# Fitting a nanobody to the helices of an ArsR-type domain

The chemical problem here is a helical surface made mostly of aliphatic and aromatic side chains, with polar groups among them. A binder has to match that greasy shape without burying a charge or hydrogen-bonding group that has no partner. The target is an HTH arsR-type domain-containing protein from candidate-phyla bacteria, and the binder is a nanobody. All structures and changes in binding below come from computation, not measurement.

Target sequence: MDIKNVKTLERVFKGVGNHNRIRILLLISEKPAITLDEIVKVMKANYYTIAEHVNRLKSAGLIIKKYQGRFVGHSLSPYGEKMVKILKGFIG

Starting nanobody: QVKLQESGGGLVQPGGSLRLSCASSVPLSSLLILGWYRQAPGKQRELVAGILFDGITRYADSVKGRFTISRDDAKNTVFLQMNSLTTEDTAVYYCNAIRPELLDFIYYWGQGTQVTVSS

The two are predicted to dock like this:
């Protein structure tokens, strides 16, 4: 078994292994370039908790930063788009 | 590469039960979605039941209340308990898994097991 593939699998599951992170990922798919503050408002949750969830999604390679002047938004990576398509198909 | 091997199919009378098993060559914890599909002769392959990595399940409307998907991570095995079988359940049943890979998601299929519901 390739150790690199095992680390990749671990990183992906850590990124989506929380229901709130899945909800945030789906939110980002619906609102491209959404900012952290906007995610916090929608999720109605602690700022630092949401920031950690977003960092986990980024570390999993599922989202990327989009810079719009001073503001940092979040959008799906190509890998994140594939993940969302799969999850939406399952959720139905 | 993931190898999936189904077992437990066979001939059963209407109203009977069968339990299908799908053995995985890799830990189930490495798989995003596990599922059972079926294909009757002349028909398209259709989803029967699925289970997400966190345990959330989905069922086709035609099998809700009669079929139950479950997993045993210690045995690397996914099960489909099929109750109250009818002739319309006759099909080849396939195990399916989706695995995250580097930059992609790969679908794996078993070879299938025949279920025949007949008087």
């Amino acid at each position: 078994m390739d150790i690199k593939n095992v680390k990749t699998l671990e990183r992906v599951f850590k990124g989506v292994g929380n229901h709130n992170r899945i909800r945030i990922l789906l939110l980002i798919s619906e609102k491209p370039a959404i900012t952290l503050d906007e995610i916090v408002k929608v999720m109605k949750a602690n700022y630092y908790t949401i920031a950690e969830h977003v960092n986990r999604l980024k570390s999993a390679g599922l989202i990327i930063k989009k810079y719009q002047g001073r503001f940092v938004g979040h959008s799906l990576s190509p890998y994140g788009e594939k993940m969302v398509k799969i999850l939406k198909g399952f959720i139905g | 590469q993931v190898k999936l091997q189904e077992s437990g199919g066979g001939l059963v009378q209407p109203g009977g039960s069968l339990r299908l098993s799908c053995a995985s060559s890799v830990p189930l914890s490495s798989l995003l979605i596990l599922g059972w599909y079926r294909q009757a002769p002349g028909k398209q392959r259709e989803l029967v039941a699925g289970i997400l990595f966190d345990g959330i399940t989905r069922y086709a409307d035609s099998v809700k209340g009669r079929f139950t998907i479950s997993r045993d991570d210690a045995k690397n095995t996914v099960f489909l308990q099929m109750n109250s079988l009818t002739t319309e359940d006759t099909a080849v049943y396939y195990c399916n898994a989706i695995r995250p890979e580097l930059l992609d998601f790969i679908y794996y299929w078993g070879q299938g097991t025949q279920v025949t519901v007949s008087s």

Numbering runs sequentially along each chain, not by an antibody scheme. Binder positions 29–33 lie in CDR1, 50–58 in CDR2 and 98–107 in CDR3. Each step mutates the current lead, initially the starting nanobody, and is compared with it.

## Step 1: L32→T and L52→N

Binder L32 rests against target M83, and binder L52 against target F90. With these mutations, the binder is predicted to bind far less tightly, so the lead stands.

No reliable bound structure emerges. Both mutations replace leucine with something smaller and more polar, probably a poor match for methionine and phenylalanine, though either could be responsible.

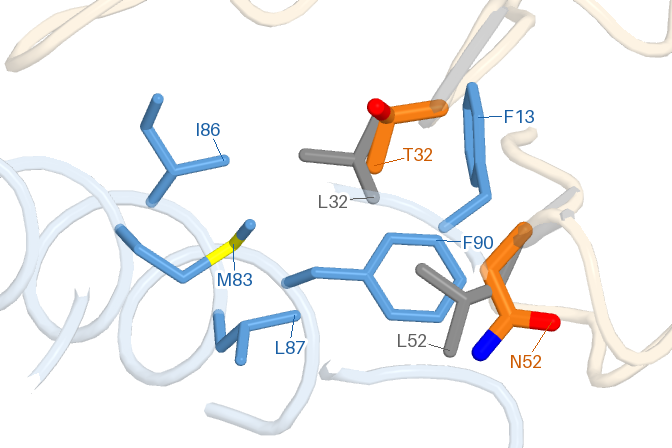
L32→T and L52→N laid onto the lead's pose near target F13, M83 and F90, with old side chains gray, new ones orange and target residues blue. Here and below, any dashes link polar atoms that lie close in one sampled model; some don't hold up in repeat predictions, and the text doesn't count them.

## Step 2: F53→G and F105→Y

Binder F53 covers target F13, V16 and G17, while binder F105 lies against target Y79, K82, M83 and I86. Provided both mutations are present, the predicted hold loosens sharply, and the pair is dropped.

The model cannot place this variant confidently. Glycine removes a whole ring, and tyrosine adds a hydroxyl that may lack room or a partner.

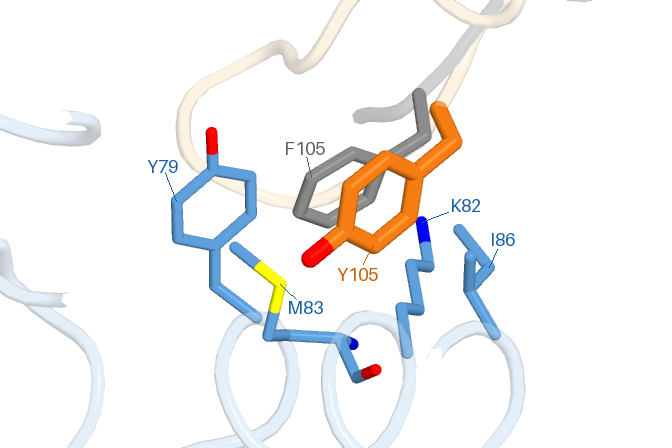
F105→Y overlaid on the lead's pose beside target Y79, K82, M83 and I86.

## Step 3: G50→R, D54→W and R58→S

Binder G50 grazes target F90, and D54 grazes target H19. Binder R58 leans on target F90 and I91 and hydrogen-bonds to the I91 backbone. Honestly, this mutant looks like a big step backward in predicted binding.

Its docking is uncertain. Two bulky additions might crowd CDR2, while serine probably cannot reach as arginine does. None is kept.

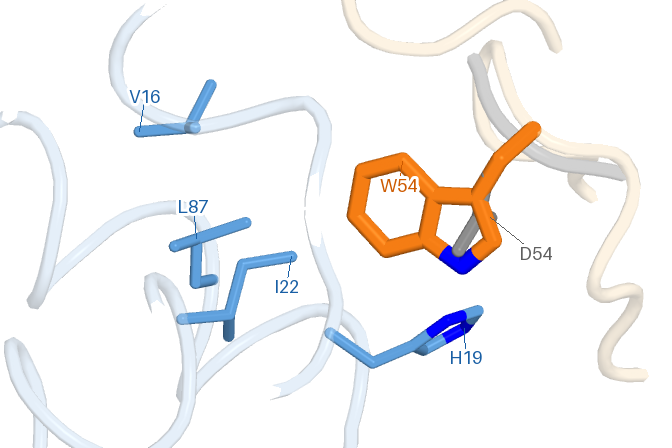
D54→W overlaid on the lead's pose near target V16, H19, I22 and L87.

## Step 4: L32→T and D104→A

Binder L32 contacts target M83, and binder D104 forms a salt bridge with target K82. The combination is predicted to be strongly unfavorable for binding and is discarded.

There is no trustworthy complex to inspect. Alanine cannot pair with lysine's charge, but L32→T also appears in step 1, so we cannot pin this on the salt bridge.

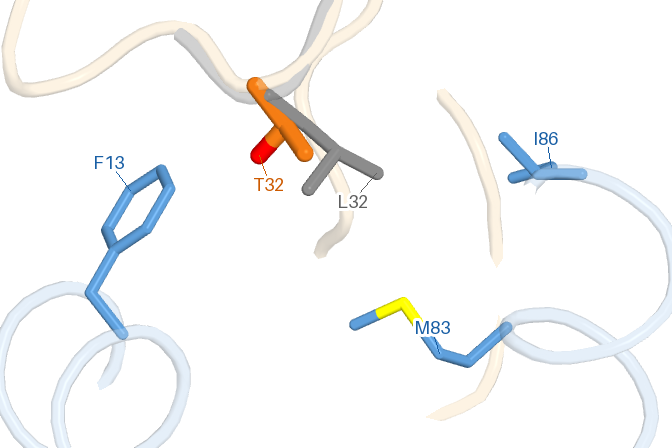
L32→T overlaid on the lead's pose near target F13, M83 and I86.

## Step 5: G50→V, I51→L, F53→M and F105→N

Binder G50 and I51 only brush target F90. Binder F53 sits on the target's F13 patch, and F105 on its Y79–I86 stretch. With these mutations, modelled binding is much weaker, and the lead stays.

No convincing pose results. Losing both rings is a plausible cause, particularly with a small polar amide facing target M83 and I86.

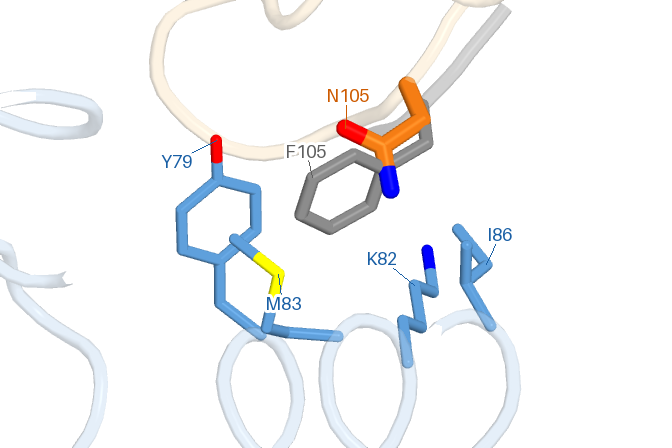
F105→N overlaid on the lead's pose beside target Y79, K82, M83 and I86.

## Step 6: L52→M and L102→E

Binder L52 touches target F90, and binder L102 touches target T8. Provided both mutations are present, the hold is predicted to tighten. This becomes the current lead.

M52 keeps the F90 contact, while E102 lightly touches target K4, T8, R11 and Y79. Methionine stays nonpolar but is more flexible, and glutamate may suit the nearby positive charges. The two share the credit.

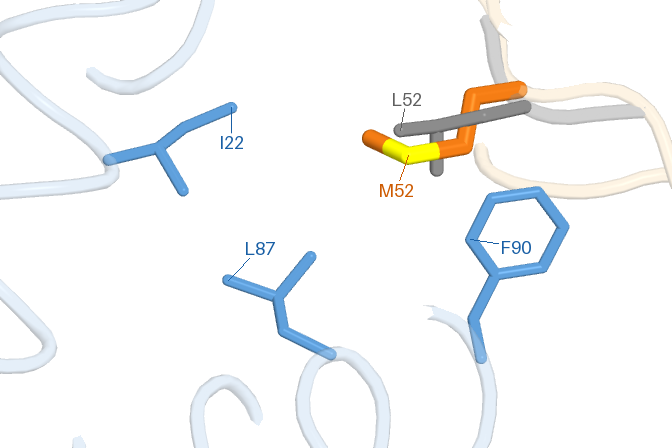
L52→M near target I22, L87 and F90.

## Step 7: L32→T, R99→E and P100→T

In this lead, binder L32 contacts target F13 and M83, R99 skims target M1 and L9, and P100 nestles against target L9, V12 and F13. Honestly, the mutant looks like a major setback in the prediction, and it is dropped.

Its position on the target is unresolved. The threonines bring hydroxyls to greasy surfaces, and losing proline may relax CDR3. The charge reversal at 99 could contribute too.

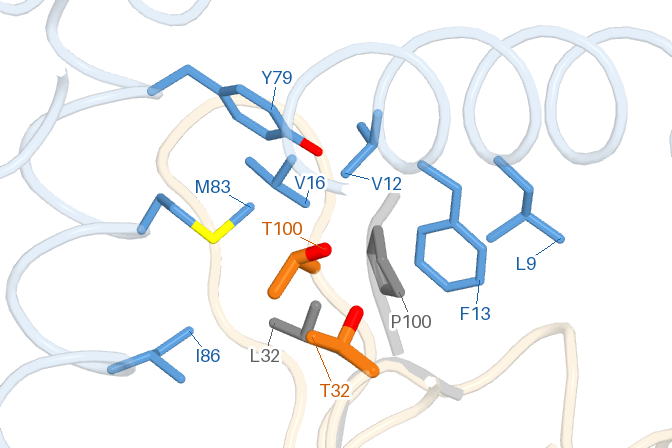
P100→T and L32→T overlaid on the lead's pose near target L9, V12, F13 and M83.

## Step 8: S30→T, L31→M, D54→N and T57→I

These binder residues are peripheral: S30 grazes target M1, L9 and F13, L31 grazes F13, T57 grazes F90, and D54 has no consistent contact. The set is computed to be favorable for binding, and all four mutations carry forward.

T30 now sits against target M1 and L9, and the unchanged binder I56 settles onto F90. M31 and I57 remain marginal, while N54 brushes target V16 and I22. Threonine's extra methyl and the removal of a charge near nonpolar residues may both help, but neither is isolated.

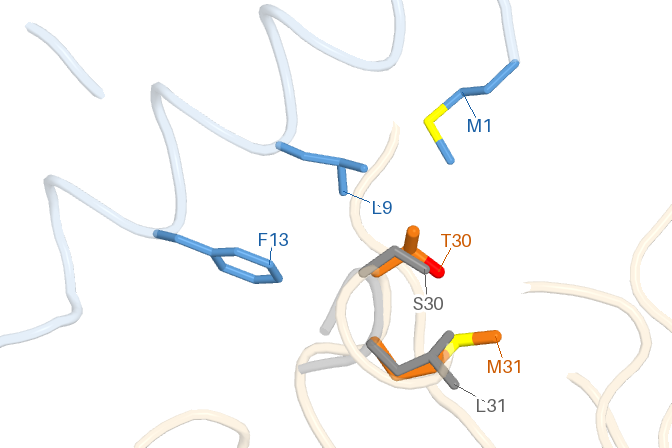
S30→T and L31→M near target M1, L9 and F13.

## Step 9: F53→V and E101→V

Binder F53 spans target F13, V16 and G17, and binder E101 hydrogen-bonds through its backbone to target Y79. With these valines, the binder is predicted to bind less tightly, so the lead is unchanged.

V53 holds only F13. Binder M52 picks up target V16 and I22, and N54 picks up G17, apparently without compensating. V101 loses the Y79 bond and just brushes target N5 and T8, and binder D104 loses its packing against K82. Valine may be too short at 53, though CDR3's contacts also suffer.

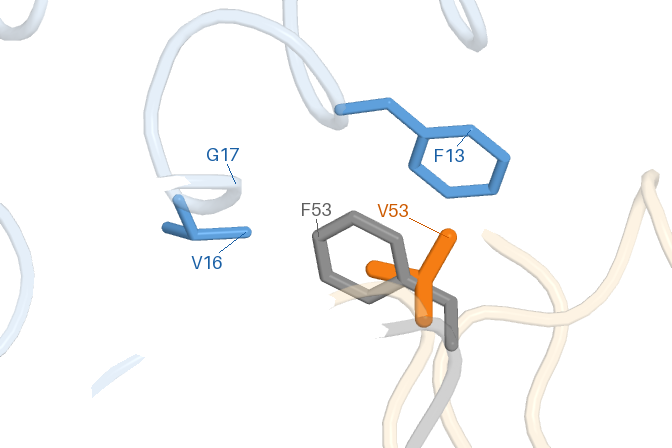
F53→V near target F13, V16 and G17.

## Step 10: R58→Q and P100→I

Binder R58 now simply lies against target F90, while P100 contacts target L9, V12 and F13. Provided both mutations are present, the modelled hold loosens greatly, and neither is kept.

Q58 retains F90, but I100 loses F13. Binder L103 gains target T8, yet T30 leaves L9, and the backbone bonds from binder E101 to Y79 and L103 to K82 disappear. Isoleucine is amply hydrophobic, so I suspect proline's job includes shaping the loop.

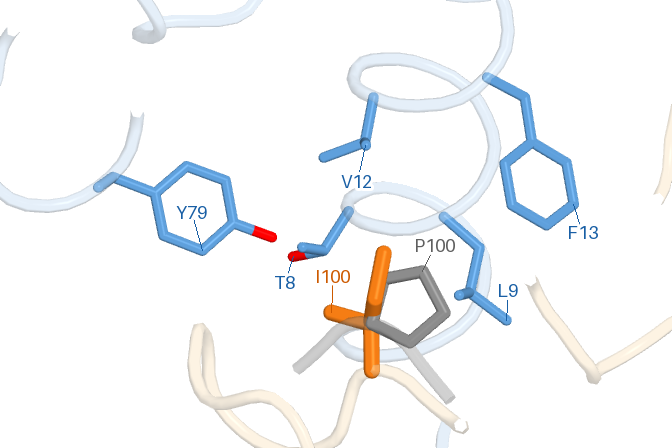
P100→I near target T8, L9, V12, F13 and Y79.

## Step 11: G50→T and R58→K

Binder G50 is at the fringe of target F90, and R58 rests on it. Honestly, this mutant looks like a step backward in computed binding, and the lead stays.

Both T50 and K58 sit against F90, so the contacts do not explain the loss. Gaining a contact does not guarantee a better prediction.

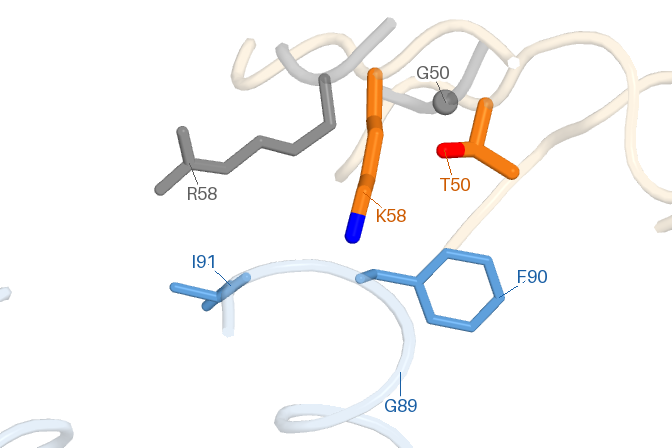
R58→K and G50→T near target G89, F90 and I91.

## Step 12: L32→Y, R99→W, E102→N and F105→Y

Binder L32 contacts target F13 and M83, and R99 grazes M1. Binder E102 forms a salt bridge with target K4 in this lead, and F105 covers the Y79–I86 stretch. The set is predicted to be very unfavorable for binding and is discarded.

No dependable pose is found. The larger aromatics may overfill the interface, and asparagine gives up the charge pairing.

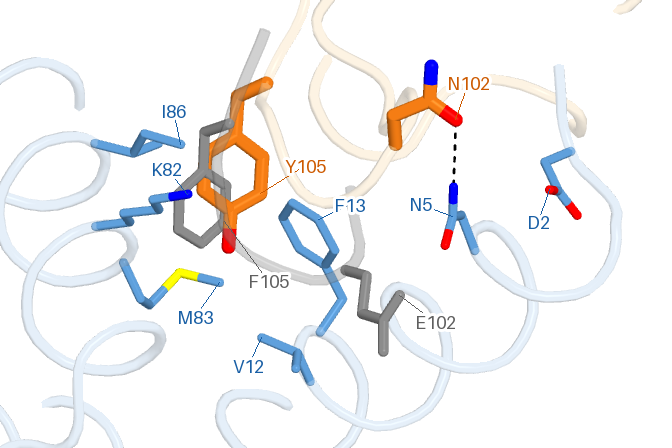
F105→Y and E102→N overlaid on the lead's pose near target N5, K82, M83 and I86.

## Step 13: F53→Y, I57→Y, R99→D and L103→F

Binder F53 covers target F13, V16 and G17, I57 skims F90, and R99 skims M1. Binder L103 makes a backbone hydrogen bond to target K82. With these mutations, predicted binding is weaker, so the lead stands.

Y53 keeps only F13, suggesting that a ring alone is insufficient there. F103 loses the K82 bond and merely brushes Y79 and K82. Y57 and D99 stay marginal, and a new hydrogen bond from binder N54 to the target V16 backbone evidently falls short.

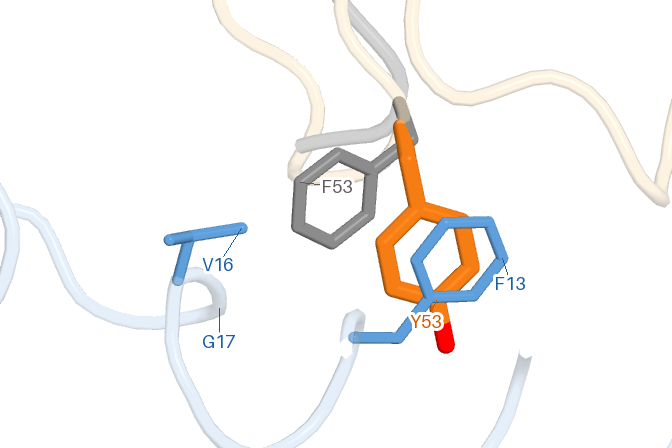
F53→Y near target F13, V16 and G17.

## Step 14: S29→M, E101→V and L103→G

Binder S29 grazes target F13, while the backbones of binder E101 and L103 bond to target Y79 and K82, respectively. Provided these mutations are present, the hold is expected to tighten. This is the new lead.

Both backbone bonds survive, and M29 still only grazes F13. Binder Y107 gains target I86, while D104 loses packing against K82 but keeps its salt bridge. Glycine may let the loop settle more comfortably. E101→V also appears in step 9, so valine there is evidently compatible with the Y79 bond without ensuring it.

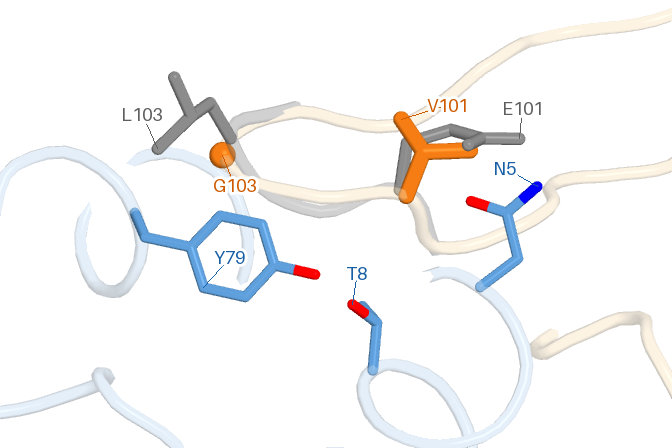
E101→V and L103→G near target N5, T8 and Y79.

## Step 15: I51→F and V101→H

Binder I51 brushes target F90, and V101 supplies the backbone bond to target Y79. Honestly, the mutant looks like a large step backward in the model, and it is dropped.

F51 remains marginal, and H101 only skims target N5 and T8. Both CDR3 backbone bonds vanish, as do the contacts of binder I56 with F90 and Y107 with I86, although L32 gains I86. Such scattered losses suggest that the loops have shifted.

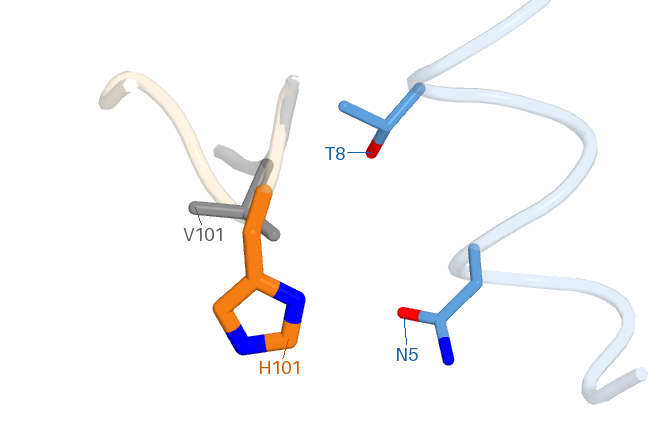
V101→H near target N5 and T8.

## Step 16: I51→P, M52→F and D104→S

Binder I51 grazes target F90, M52 by now reaches target V16, I22, L87 and F90, and D104 pairs with target K82. The combination is computed to be strongly unfavorable for binding, so the lead stays.

The binding mode is uncertain. Proline could distort the backbone, a rigid ring may not fit where methionine does, and serine cannot form the salt bridge.

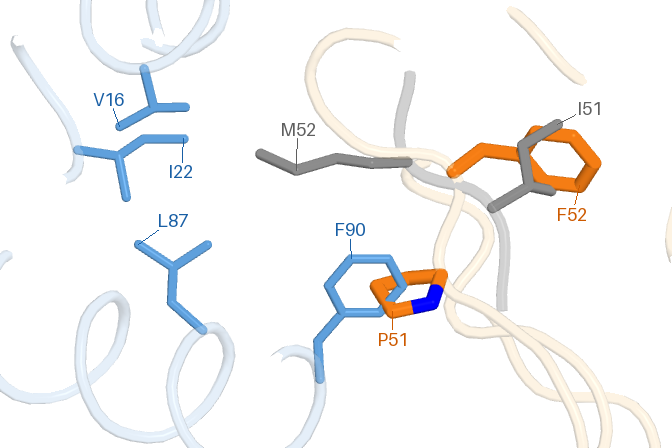
M52→F and I51→P overlaid on the lead's pose near target V16, I22, L87 and F90.

## Step 17: L32→N, F53→M and R58→K

Binder L32 and F53 both contact target F13, with L32 also on M83 and F53 on V16 and G17. Binder R58 rests on target F90. With these mutations, the binder is predicted to bind far less tightly, and none is kept.

The model finds no reliable placement. A polar amide at 32 and a lost ring at 53 plausibly undermine the packing around F13.

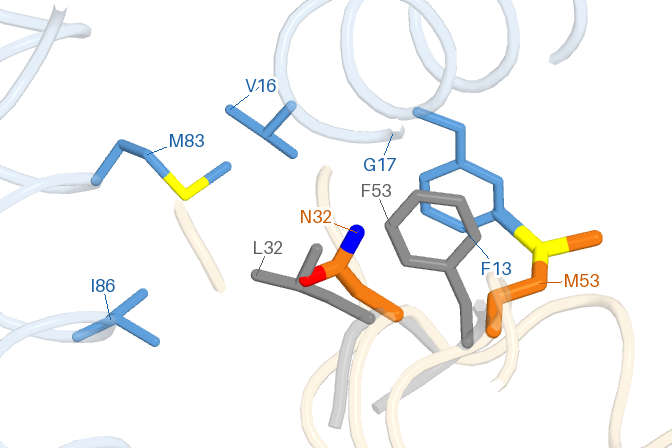
L32→N and F53→M near target F13, V16, G17, M83 and I86.

## What this target wants

The best design overall comes from step 14 and carries S29→M, S30→T, L31→M, L52→M, D54→N, T57→I, E101→V, L102→E and L103→G. Its modelled interface is confident, and it is predicted to bind far better than the starting nanobody.

Final nanobody: QVKLQESGGGLVQPGGSLRLSCASSVPLMTMLILGWYRQAPGKQRELVAGIMFNGIIRYADSVKGRFTISRDDAKNTVFLQMNSLTTEDTAVYYCNAIRPVEGDFIYYWGQGTQVTVSS

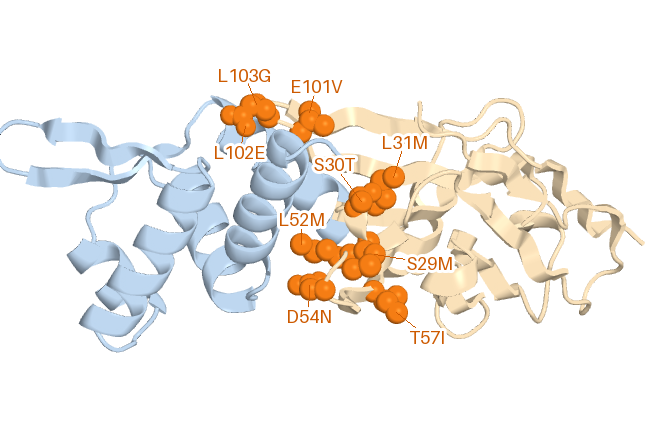
The whole final complex, with the target pale blue, the binder pale orange and side chains that differ from the start as orange spheres.

Since every step combines mutations, individual preferences are inferences. The predictions favor a closely fitted nonpolar core: binder L32 against target F13 and M83, F53 over F13, V16 and G17, P100 against L9, V12 and F13, and F105 along Y79, K82, M83 and I86. Flexible methionine suits binder position 52, among target V16, I22, L87 and F90. Binder I33, I56 and R58 also cover F90, I98 and Y107 cover I86, and T30 covers L9.

On the polar side, they favor aspartate at binder 104 opposite target K82, and glutamate at 102, which ends up hydrogen-bonded to target T8. Binder positions 101 and 103 need side chains that let their backbones reach target Y79 and K82, here valine and glycine.

The predictions argue against polar replacements in the core, swapping either phenylalanine even for tyrosine, removing P100 or D104, and altering G50, I51 or R58. They favor keeping the core's shape and making modest changes around it.